# Substitutions at a nanobody interface with a Spo0A homolog

The target was the stage 0 sporulation protein A homolog from Eubacteriales: MLTIGICDDRPLPRQLLEAFIHLYEEEKDLLFDIHQFGSGEELLEEVNQRGMIFDLLFLDNSMKKLTGLETAKQIRQSASMSVCSIVFVTSADDHDQFRQVQPLHVVCKPGTKEIMDVILERVLVKKGLWSA

The starting nanobody, numbered sequentially along its chain, was: QVQLVESGGGLVQAGGSLRLSCAASGSISSIYVMGWYRQAPGKQRELVAAISRSGRIKYADSVKGRFTLSRDNAKNTVYLQMNSLKPEDTAVYYCNVRTTISYWGQGTQVTVSS

The two are predicted to dock like this:
Amino acid sequence: MLTIGICDDRPLPRQLLEAFIHLYEEEKDLLFDIHQFGSGEELLEEVNQRGMIFDLLFLDNSMKKLTGLETAKQIRQSASMSVCSIVFVTSADDHDQFRQVQPLHVVCKPGTKEIMDVILERVLVKKGLWSA
Amino acid sequence: QVQLVESGGGLVQAGGSLRLSCAASGSISSIYVMGWYRQAPGKQRELVAAISRSGRIKYADSVKGRFTLSRDNAKNTVYLQMNSLKPEDTAVYYCNVRTTISYWGQGTQVTVSS
């Protein structure tokens, strides 16, 4: 079972991504553990203080205190999160800045169901959980 | 709108059993997943167990072999049988019902005394 985090300081983008994931769960008869976070600080508290491990993180970059990039840098410093797949969901044009944290993908907001399905499939294959 | 009615919580001694139930009612489209999360004070909610419409079940490692999840699709009801309860199972248990939108129950307290 994948553990998935969605981090964006706006609730509508989080709700949209979660809806796409729910549709994928139903289509494939899968079960995911899905968590939403309203800030990078909130996500990092779960990882660092509570020892939460995520298989996949969707991060918005344009957040008020910590950016998604700053958050991802701290995630990459955690040994327990070294294999976590990170996906940026962003309006930013310069995607080169994200390379330093080795993201799985960078998605232009608002994203699409089709792109979300490809990402979920890639993570399932990587984790050895895919079945065609 | 969807209403969730949770029941079955309470106080029990370690090694005891409780059965939680959650019935979903209202304007319900397809329910994809039903399950239970729990939250202890000062901690994030964690998954306990979830069951798909086809009956595929996932349990948290900490409850495997002790808890049993089941679902009655005709009644839109999910049940959690909790056996061999431990003090670390003490939490508020929240029913979760997932369509394209997640619905959450108000929570039921489970307290396991040593």

All structures and outcomes were computed rather than measured, each effect coming from a comparison of predicted interfaces.

## CDR2 and the neighbouring loops

The first mutant, Ala50Gly+Ile101Glu, was predicted to be a weaker binder than the starting template. Ala50 in CDR2 had rested against the target's Leu31, and Ile101 in CDR3 had grazed the target's His22. The mutant could not be placed reliably. Losing a methyl group beside a leucine or bringing a carboxylate to an acidic surface could each have hurt, but the substitutions were not tested apart.

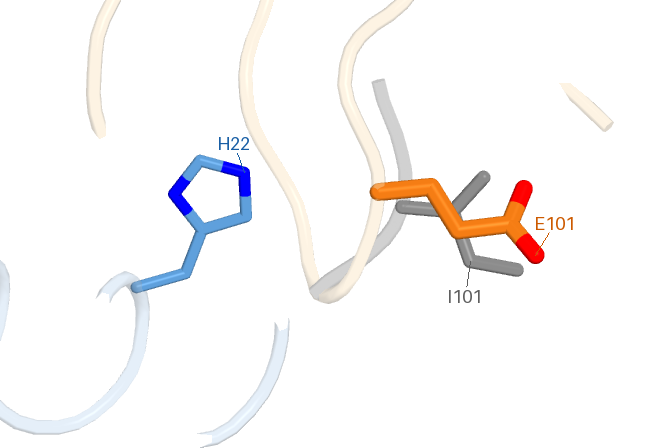
Ile101Glu beside the target's His22, with the old side chain in gray, the new one in orange and the target in blue. Each close-up shows one of several predicted models, with close polar atoms joined by dashes; the text follows the consensus of the predictions, so the two can differ.

Lys58Asp was predicted to associate more readily than the template, and replaced it. Lys58 in CDR2 had lain against the target's Met1 and Leu31, whereas the aspartate only brushed Leu31. The pose shifted: the binder's Tyr32 gained hydrogen bonds to the target's Glu25 and His22 backbone, while framework Tyr37 lost its bond to the target's Asp33. The benefit may have come from this reseating, since the aspartate itself contributed little contact.

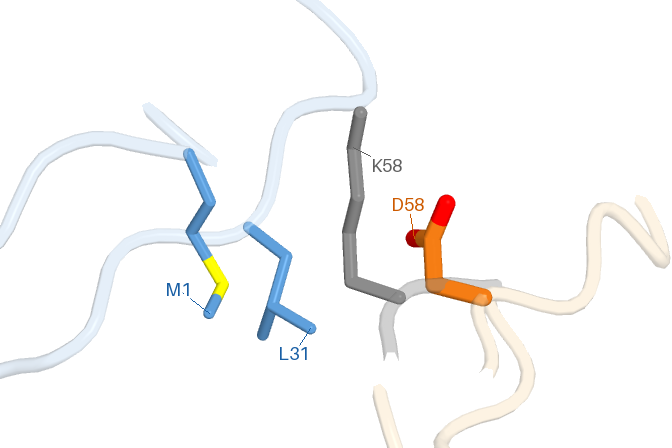
Lys58Asp with the target's Met1 and Leu31.

With Tyr32Trp in CDR1, the nanobody was predicted to bind more loosely. The indole covered the target's His22, Leu23 and Glu26 but made none of the tyrosine's hydrogen bonds. The backbone of CDR3 Thr99 and Thr100 also let go of His22, and framework Arg45 lost its bond to the target's Ile34 backbone. In this template, the larger ring seemed to disturb its neighbours.

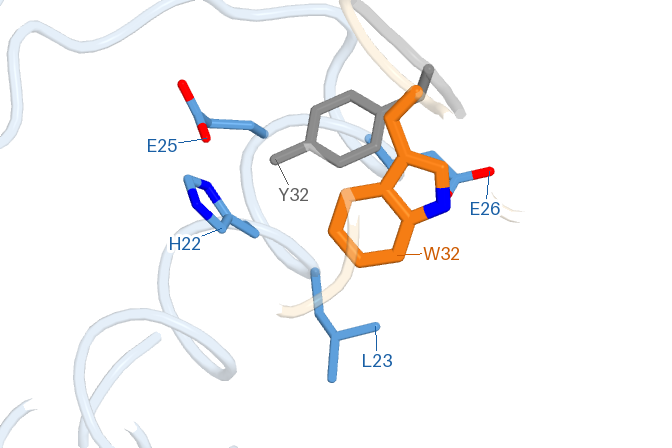
Tyr32Trp with the target's His22, Leu23, Glu25 and Glu26.

Ile57Thr, set against the template, was a stronger predicted binder and was carried forward with Asp58. Ile57 in CDR2 had made no consistent contact, and the threonine merely skimmed the target's Leu31, so the effect was probably indirect. Framework Tyr37 recovered its hydrogen bond to the target's Asp33, and framework Leu47 settled against the same residue. The binder's Tyr32 traded its hydrogen bonds for contact with the target's Leu23, suggesting that those bonds were dispensable.

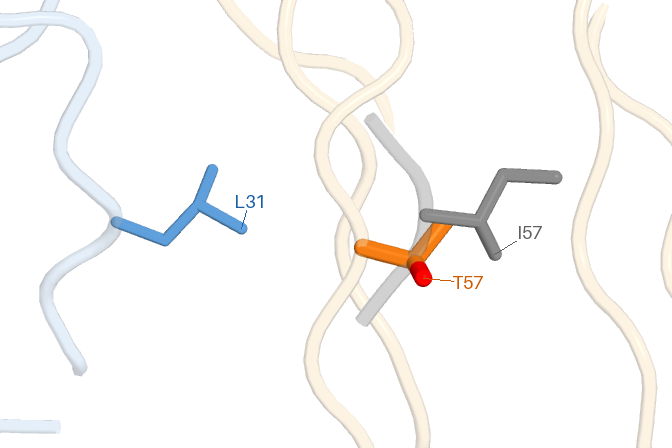
Ile57Thr with the target's Leu31.

## CDR1 and CDR3 along the target helix

Thr99Tyr was predicted to associate far less readily than the template. Thr99 in CDR3 had hydrogen-bonded to the target's His22 through its backbone, and the mutant gave no dependable pose. A tyrosine has the same backbone atoms, so the small, branched threonine may have been needed to shape the loop that presented them.

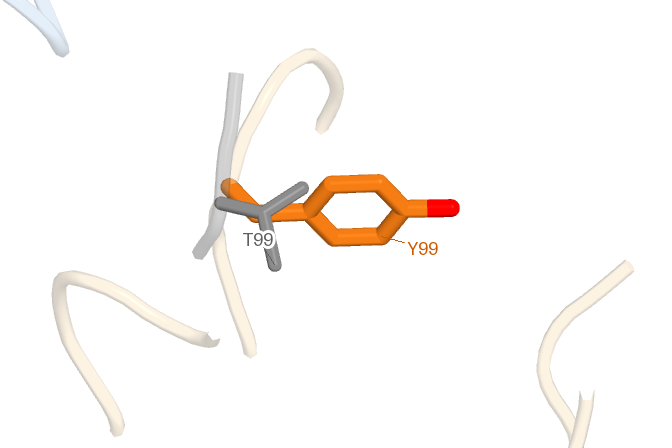
Thr99Tyr, with no target residue near enough to be drawn.

Once Tyr32Arg was introduced, modelled binding became far looser. The CDR1 tyrosine had lain across the target's His22, Leu23 and Glu26, and no convincing complex emerged with arginine. A positive charge might have looked attractive near these helical glutamates, but the site appeared to prefer a broad aromatic face.

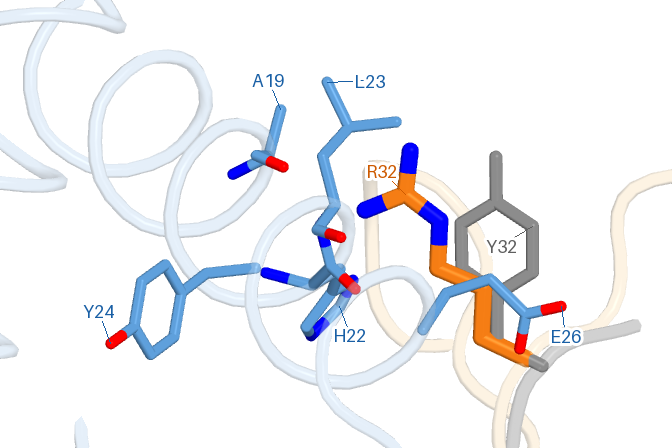
Tyr32Arg laid onto the template's pose, with the target's Ala19, His22, Leu23, Tyr24 and Glu26.

The CDR3 mutant Ile101Val+Ser102Glu was a far weaker predicted binder than the template. Valine lost the isoleucine's light touch on the target's His22. Ser102 had hydrogen-bonded to the target's Glu18, whereas Glu102 put a like charge beside it and leaned on His22. The binder's Tyr32 gained hydrogen bonds to His22, while its Thr99 and Thr100 lost theirs. Repulsion and crowding were plausible causes, though the valine's share was unknown.

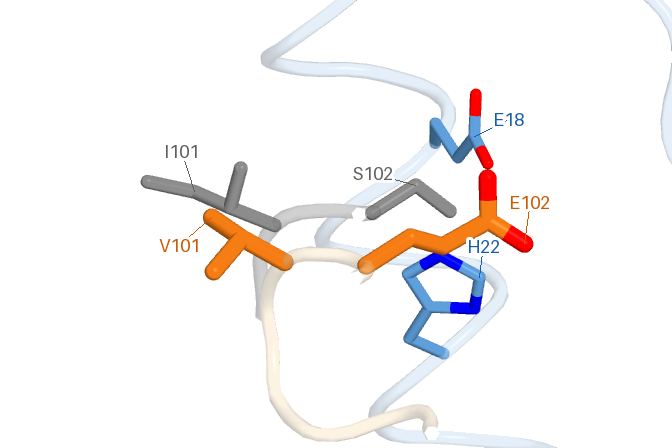
Ile101Val+Ser102Glu with the target's Glu18 and His22.

Ser102Asn was expected to associate much less readily than the template. The asparagine kept the hydrogen bond to the target's Glu18, so the local contacts did not explain the drop. Farther away, the binder's Tyr37 lost its bond to the target's Asp33, and CDR2 Arg56 released the target's Asp29 backbone. Accommodating the larger amide may have strained the fit elsewhere.

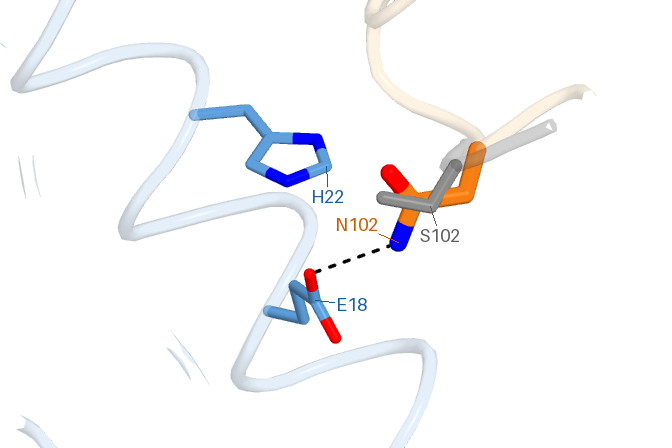
Ser102Asn with the target's Glu18 and His22.

With Thr57Val+Arg98Asn in place, the nanobody was predicted to bind far more loosely. Thr57 in CDR2 had only grazed the target's Leu31. Arg98 in CDR3 had done much more, lying against the target's His22, forming a salt bridge with its Glu25 and hydrogen-bonding to its Phe32 backbone. The mutant had no trustworthy pose. The short, neutral asparagine was the likelier culprit, although this pair could not establish that.

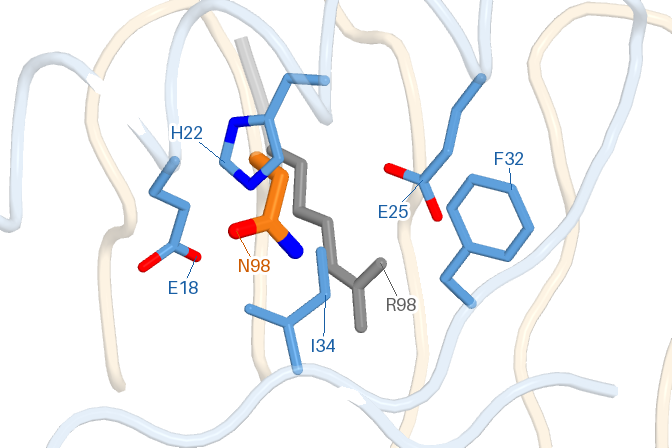
Arg98Asn laid onto the template's pose, with the target's Glu18, His22, Glu25, Phe32 and Ile34.

## CDR2 at the target's Asp29 loop

Ser52Leu, compared with the template, was predicted to be an equivalent binder and was not kept. The CDR2 serine's hydrogen bond to the target's Asp29 gave way to leucine packing against Asp29 and the adjacent Leu30. The binder's Tyr32 regained its hydrogen bonds to the helix, while framework Tyr37 and Leu47 left the target's Asp33. The gains and losses apparently cancelled.

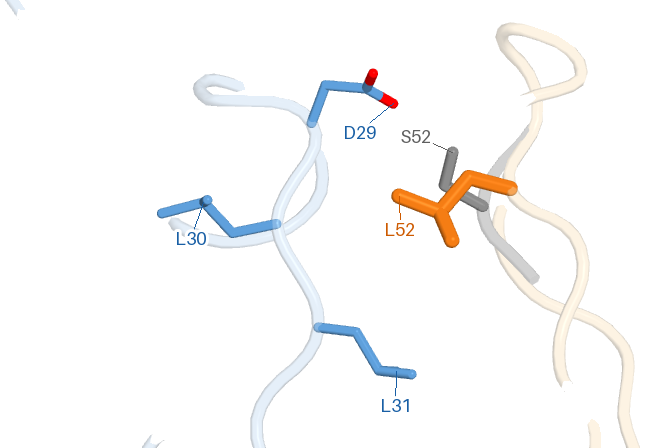
Ser52Leu with the target's Asp29, Leu30 and Leu31.

Arg56Leu associated far less readily than the template in the predictions. Arg56 in CDR2 had donated a hydrogen bond to the backbone of the target's Asp29, and the mutant could not be positioned with confidence. A leucine side chain offers neither a donor nor a positive charge, which probably made it a poor partner for this acidic loop.

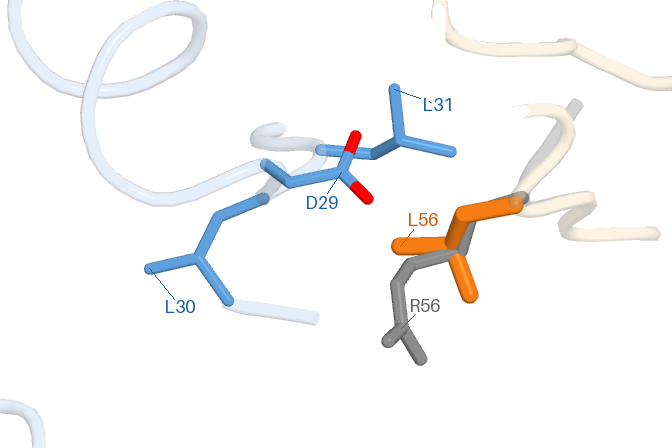
Arg56Leu with the target's Asp29, Leu30 and Leu31.

## CDR3 and the target's Glu18 and Glu25

Once Arg98Phe was made, computed binding was far looser. The arginine had linked the target's His22, Glu25 and Phe32 backbone, and its replacement left no reliable pose. A phenyl ring could in principle stack on histidine, but it cannot supply the salt bridge or the hydrogen bond, so bulk alone seemed insufficient.

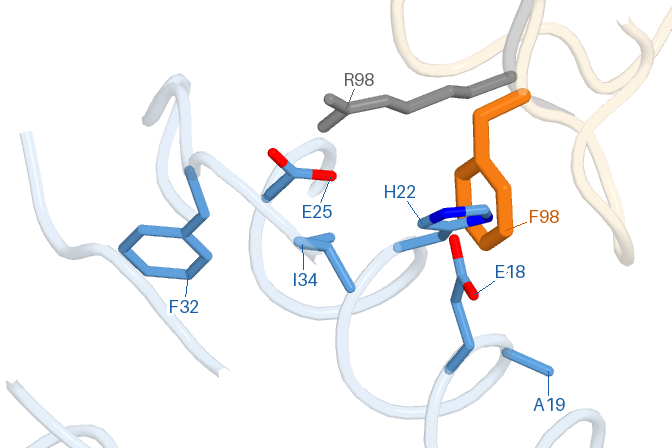
Arg98Phe laid onto the template's pose, with the target's Glu18, Ala19, His22, Glu25, Phe32 and Ile34.

Ser102Lys was predicted to be a much weaker binder than the template. Lysine might have turned the serine's hydrogen bond with the target's Glu18 into a salt bridge, yet no credible complex was found. Acidic, neutral and basic replacements had now all appeared in poor mutants, which pointed to size more than charge.

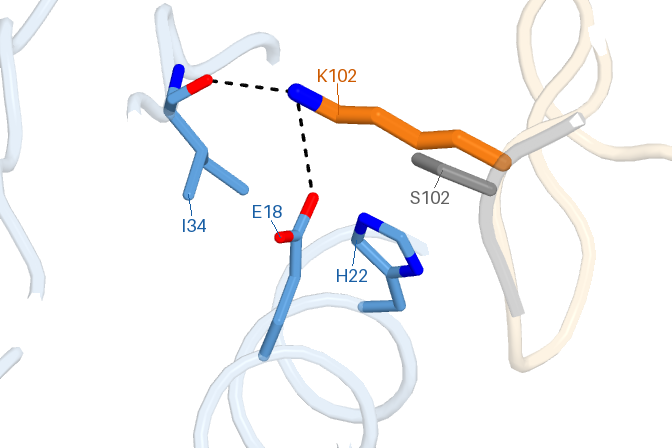
Ser102Lys with the target's Glu18, His22 and Ile34.

Ile51Thr+Arg98Lys was predicted to associate less readily than the template. Position 51 in CDR2 brushed the target's Leu31 with either side chain. Lys98 preserved the arginine's interactions with the target's His22, Glu25 and Phe32 backbone, perhaps explaining why the loss was milder than with the uncharged replacements. The binder's Tyr32 and Thr100 slipped off the target's Leu23, but neither substitution could be singled out as the cause.

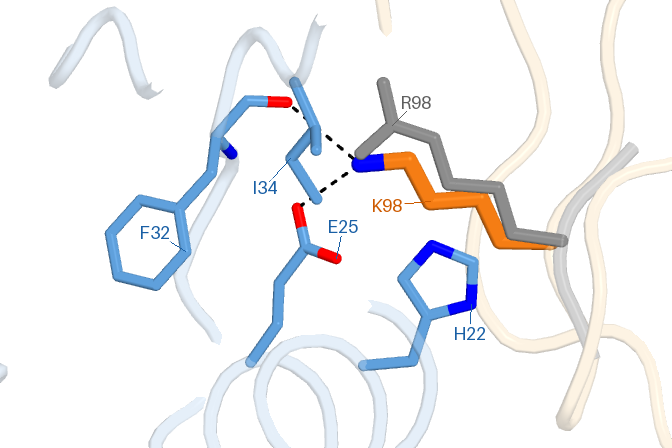
Arg98Lys with the target's His22, Glu25, Phe32 and Ile34.

With Ser102Gln, the nanobody was expected to bind far more loosely. Glutamine could in principle have replaced the serine's hydrogen bond to the target's Glu18, but the mutant had no well-defined placement. This again suggested that the position had room only for a small side chain.

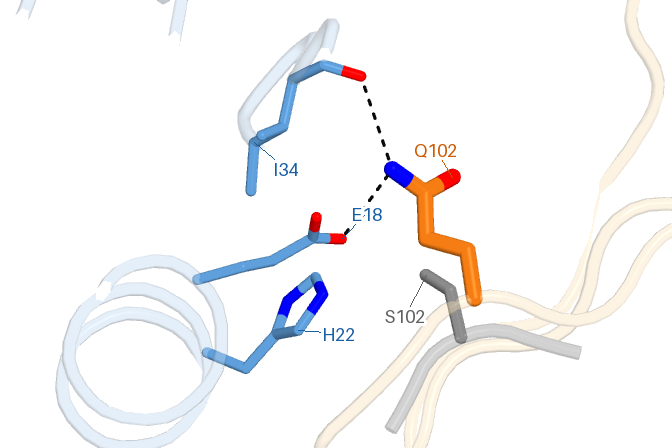
Ser102Gln with the target's Glu18, His22 and Ile34.

## CDR1 where the target helix meets the loop

Tyr32Trp+Val33Asn, set against the template, was a stronger predicted binder and became the new template. Trp32 covered the target's His22, Leu23 and Glu26, as the tyrosine had. Val33 had simply rested on the target's Leu31, and Asn33 kept that contact while adding hydrogen bonds to the target's Glu25 and Leu30 backbone. CDR3 Thr100 lost contact with Leu23, but this time the CDR3 backbone stayed bonded to His22. Tryptophan had been unfavourable earlier, so its value seemed to depend on its surroundings, which now included both Asn33 and Thr57.

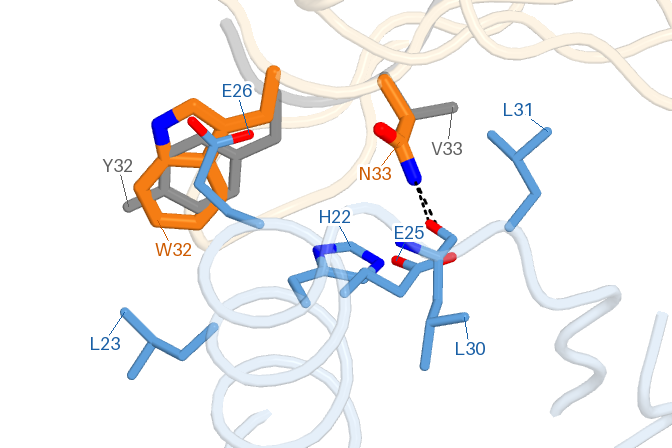
Tyr32Trp+Val33Asn with the target's His22, Leu23, Glu25, Glu26, Leu30 and Leu31.

Trp32Arg+Asp58Ala was predicted to associate far less readily than this template. Arg32 touched only the target's Glu26, abandoning His22 and Leu23, and the binder's Asn33 lost its bond to the target's Glu25. Ala58 in CDR2 kept the aspartate's contact with the target's Met1 and added Leu31. The earlier Tyr32Arg result cast suspicion on the arginine, without clearing the alanine.

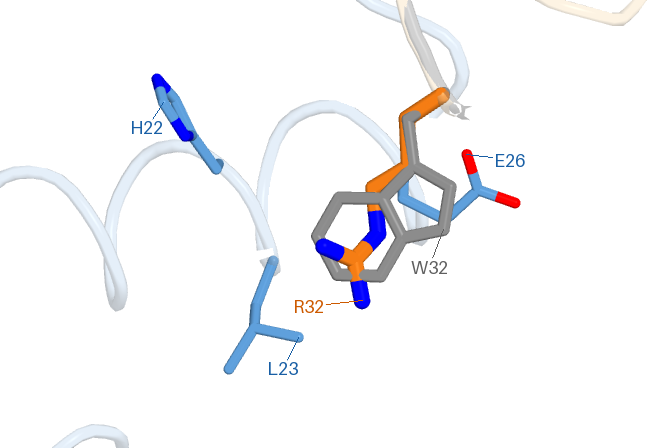
Trp32Arg with the target's His22, Leu23 and Glu26.

Once Trp32Tyr restored the original ring, with Asn33 retained, predicted binding was far looser. The tyrosine hydrogen-bonded to the target's Glu25 and His22 backbone but missed Leu23. Although the binder's Asp58 gained a bond to the target's Met1 backbone, its Tyr37, Gln44 and Ser102 lost their respective contacts with the target's Asp33, Met52 and Glu18. This reversion showed that tryptophan mattered alongside Asn33, possibly by seating the nanobody so that distant contacts could form.

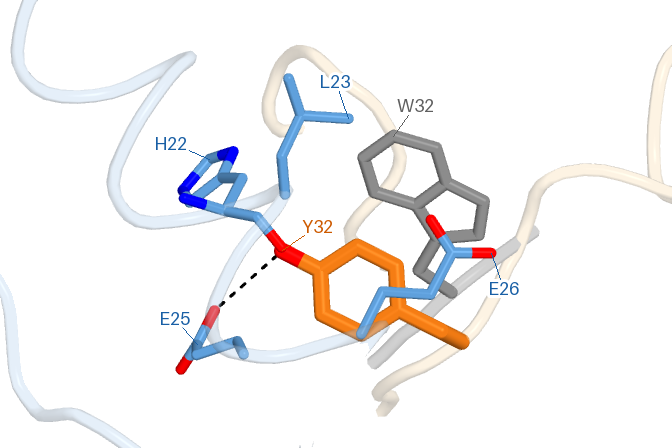
Trp32Tyr with the target's His22, Leu23, Glu25 and Glu26.

## The interface as a whole

The best design carried Tyr32Trp+Val33Asn+Ile57Thr+Lys58Asp. It was predicted to bind far better than the starting nanobody, and its interface was modelled with confidence.

Its sequence was: QVQLVESGGGLVQAGGSLRLSCAASGSISSIWNMGWYRQAPGKQRELVAAISRSGRTDYADSVKGRFTLSRDNAKNTVYLQMNSLKPEDTAVYYCNVRTTISYWGQGTQVTVSS

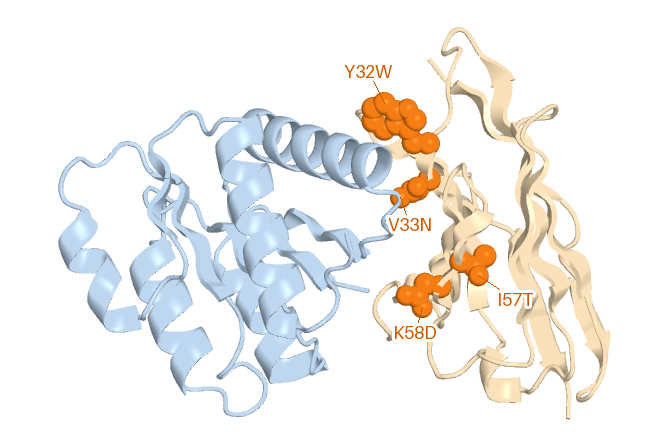
The whole final complex, with the target in pale blue, the binder in pale orange and the side chains that differ from the start as orange spheres.

Along the target's helix, the predictions favoured an aromatic residue at binder position 32, covering the target's His22, Leu23 and Glu26. The best arrangement paired Trp32 with Asn33, whose amide bridged the target's Glu25 and Leu30 backbone. In CDR3 they favoured a long, positive Arg98 reaching the target's Glu25 and Phe32 backbone, a Thr99 and Thr100 backbone presented to the target's His22, and a small, polar Ser102 beside the target's Glu18.

In CDR2, the favoured design had Thr57 and Asp58, both probably acting through the pose. Its Arg53 paired with the target's Glu26, its Ala50 met the target's Leu31, and its Ser52 and Ser54 bonded to the target's Asp29, though leucine was tolerated at 52. Arginine was preferred to leucine at 56, even though it was not among the final contacts. Framework Tyr37 and Leu47 completed the interface at the target's Asp33.

The predictions argued against arginine at binder position 32, uncharged residues at 98, tyrosine at 99 and side chains larger than serine at 102. Adding positive charge near the target's glutamates did not improve predicted binding, and extra local hydrogen bonds were no guarantee either. The favoured side chains were those that suited their own site while leaving both the helix and the adjoining loop of the target engaged.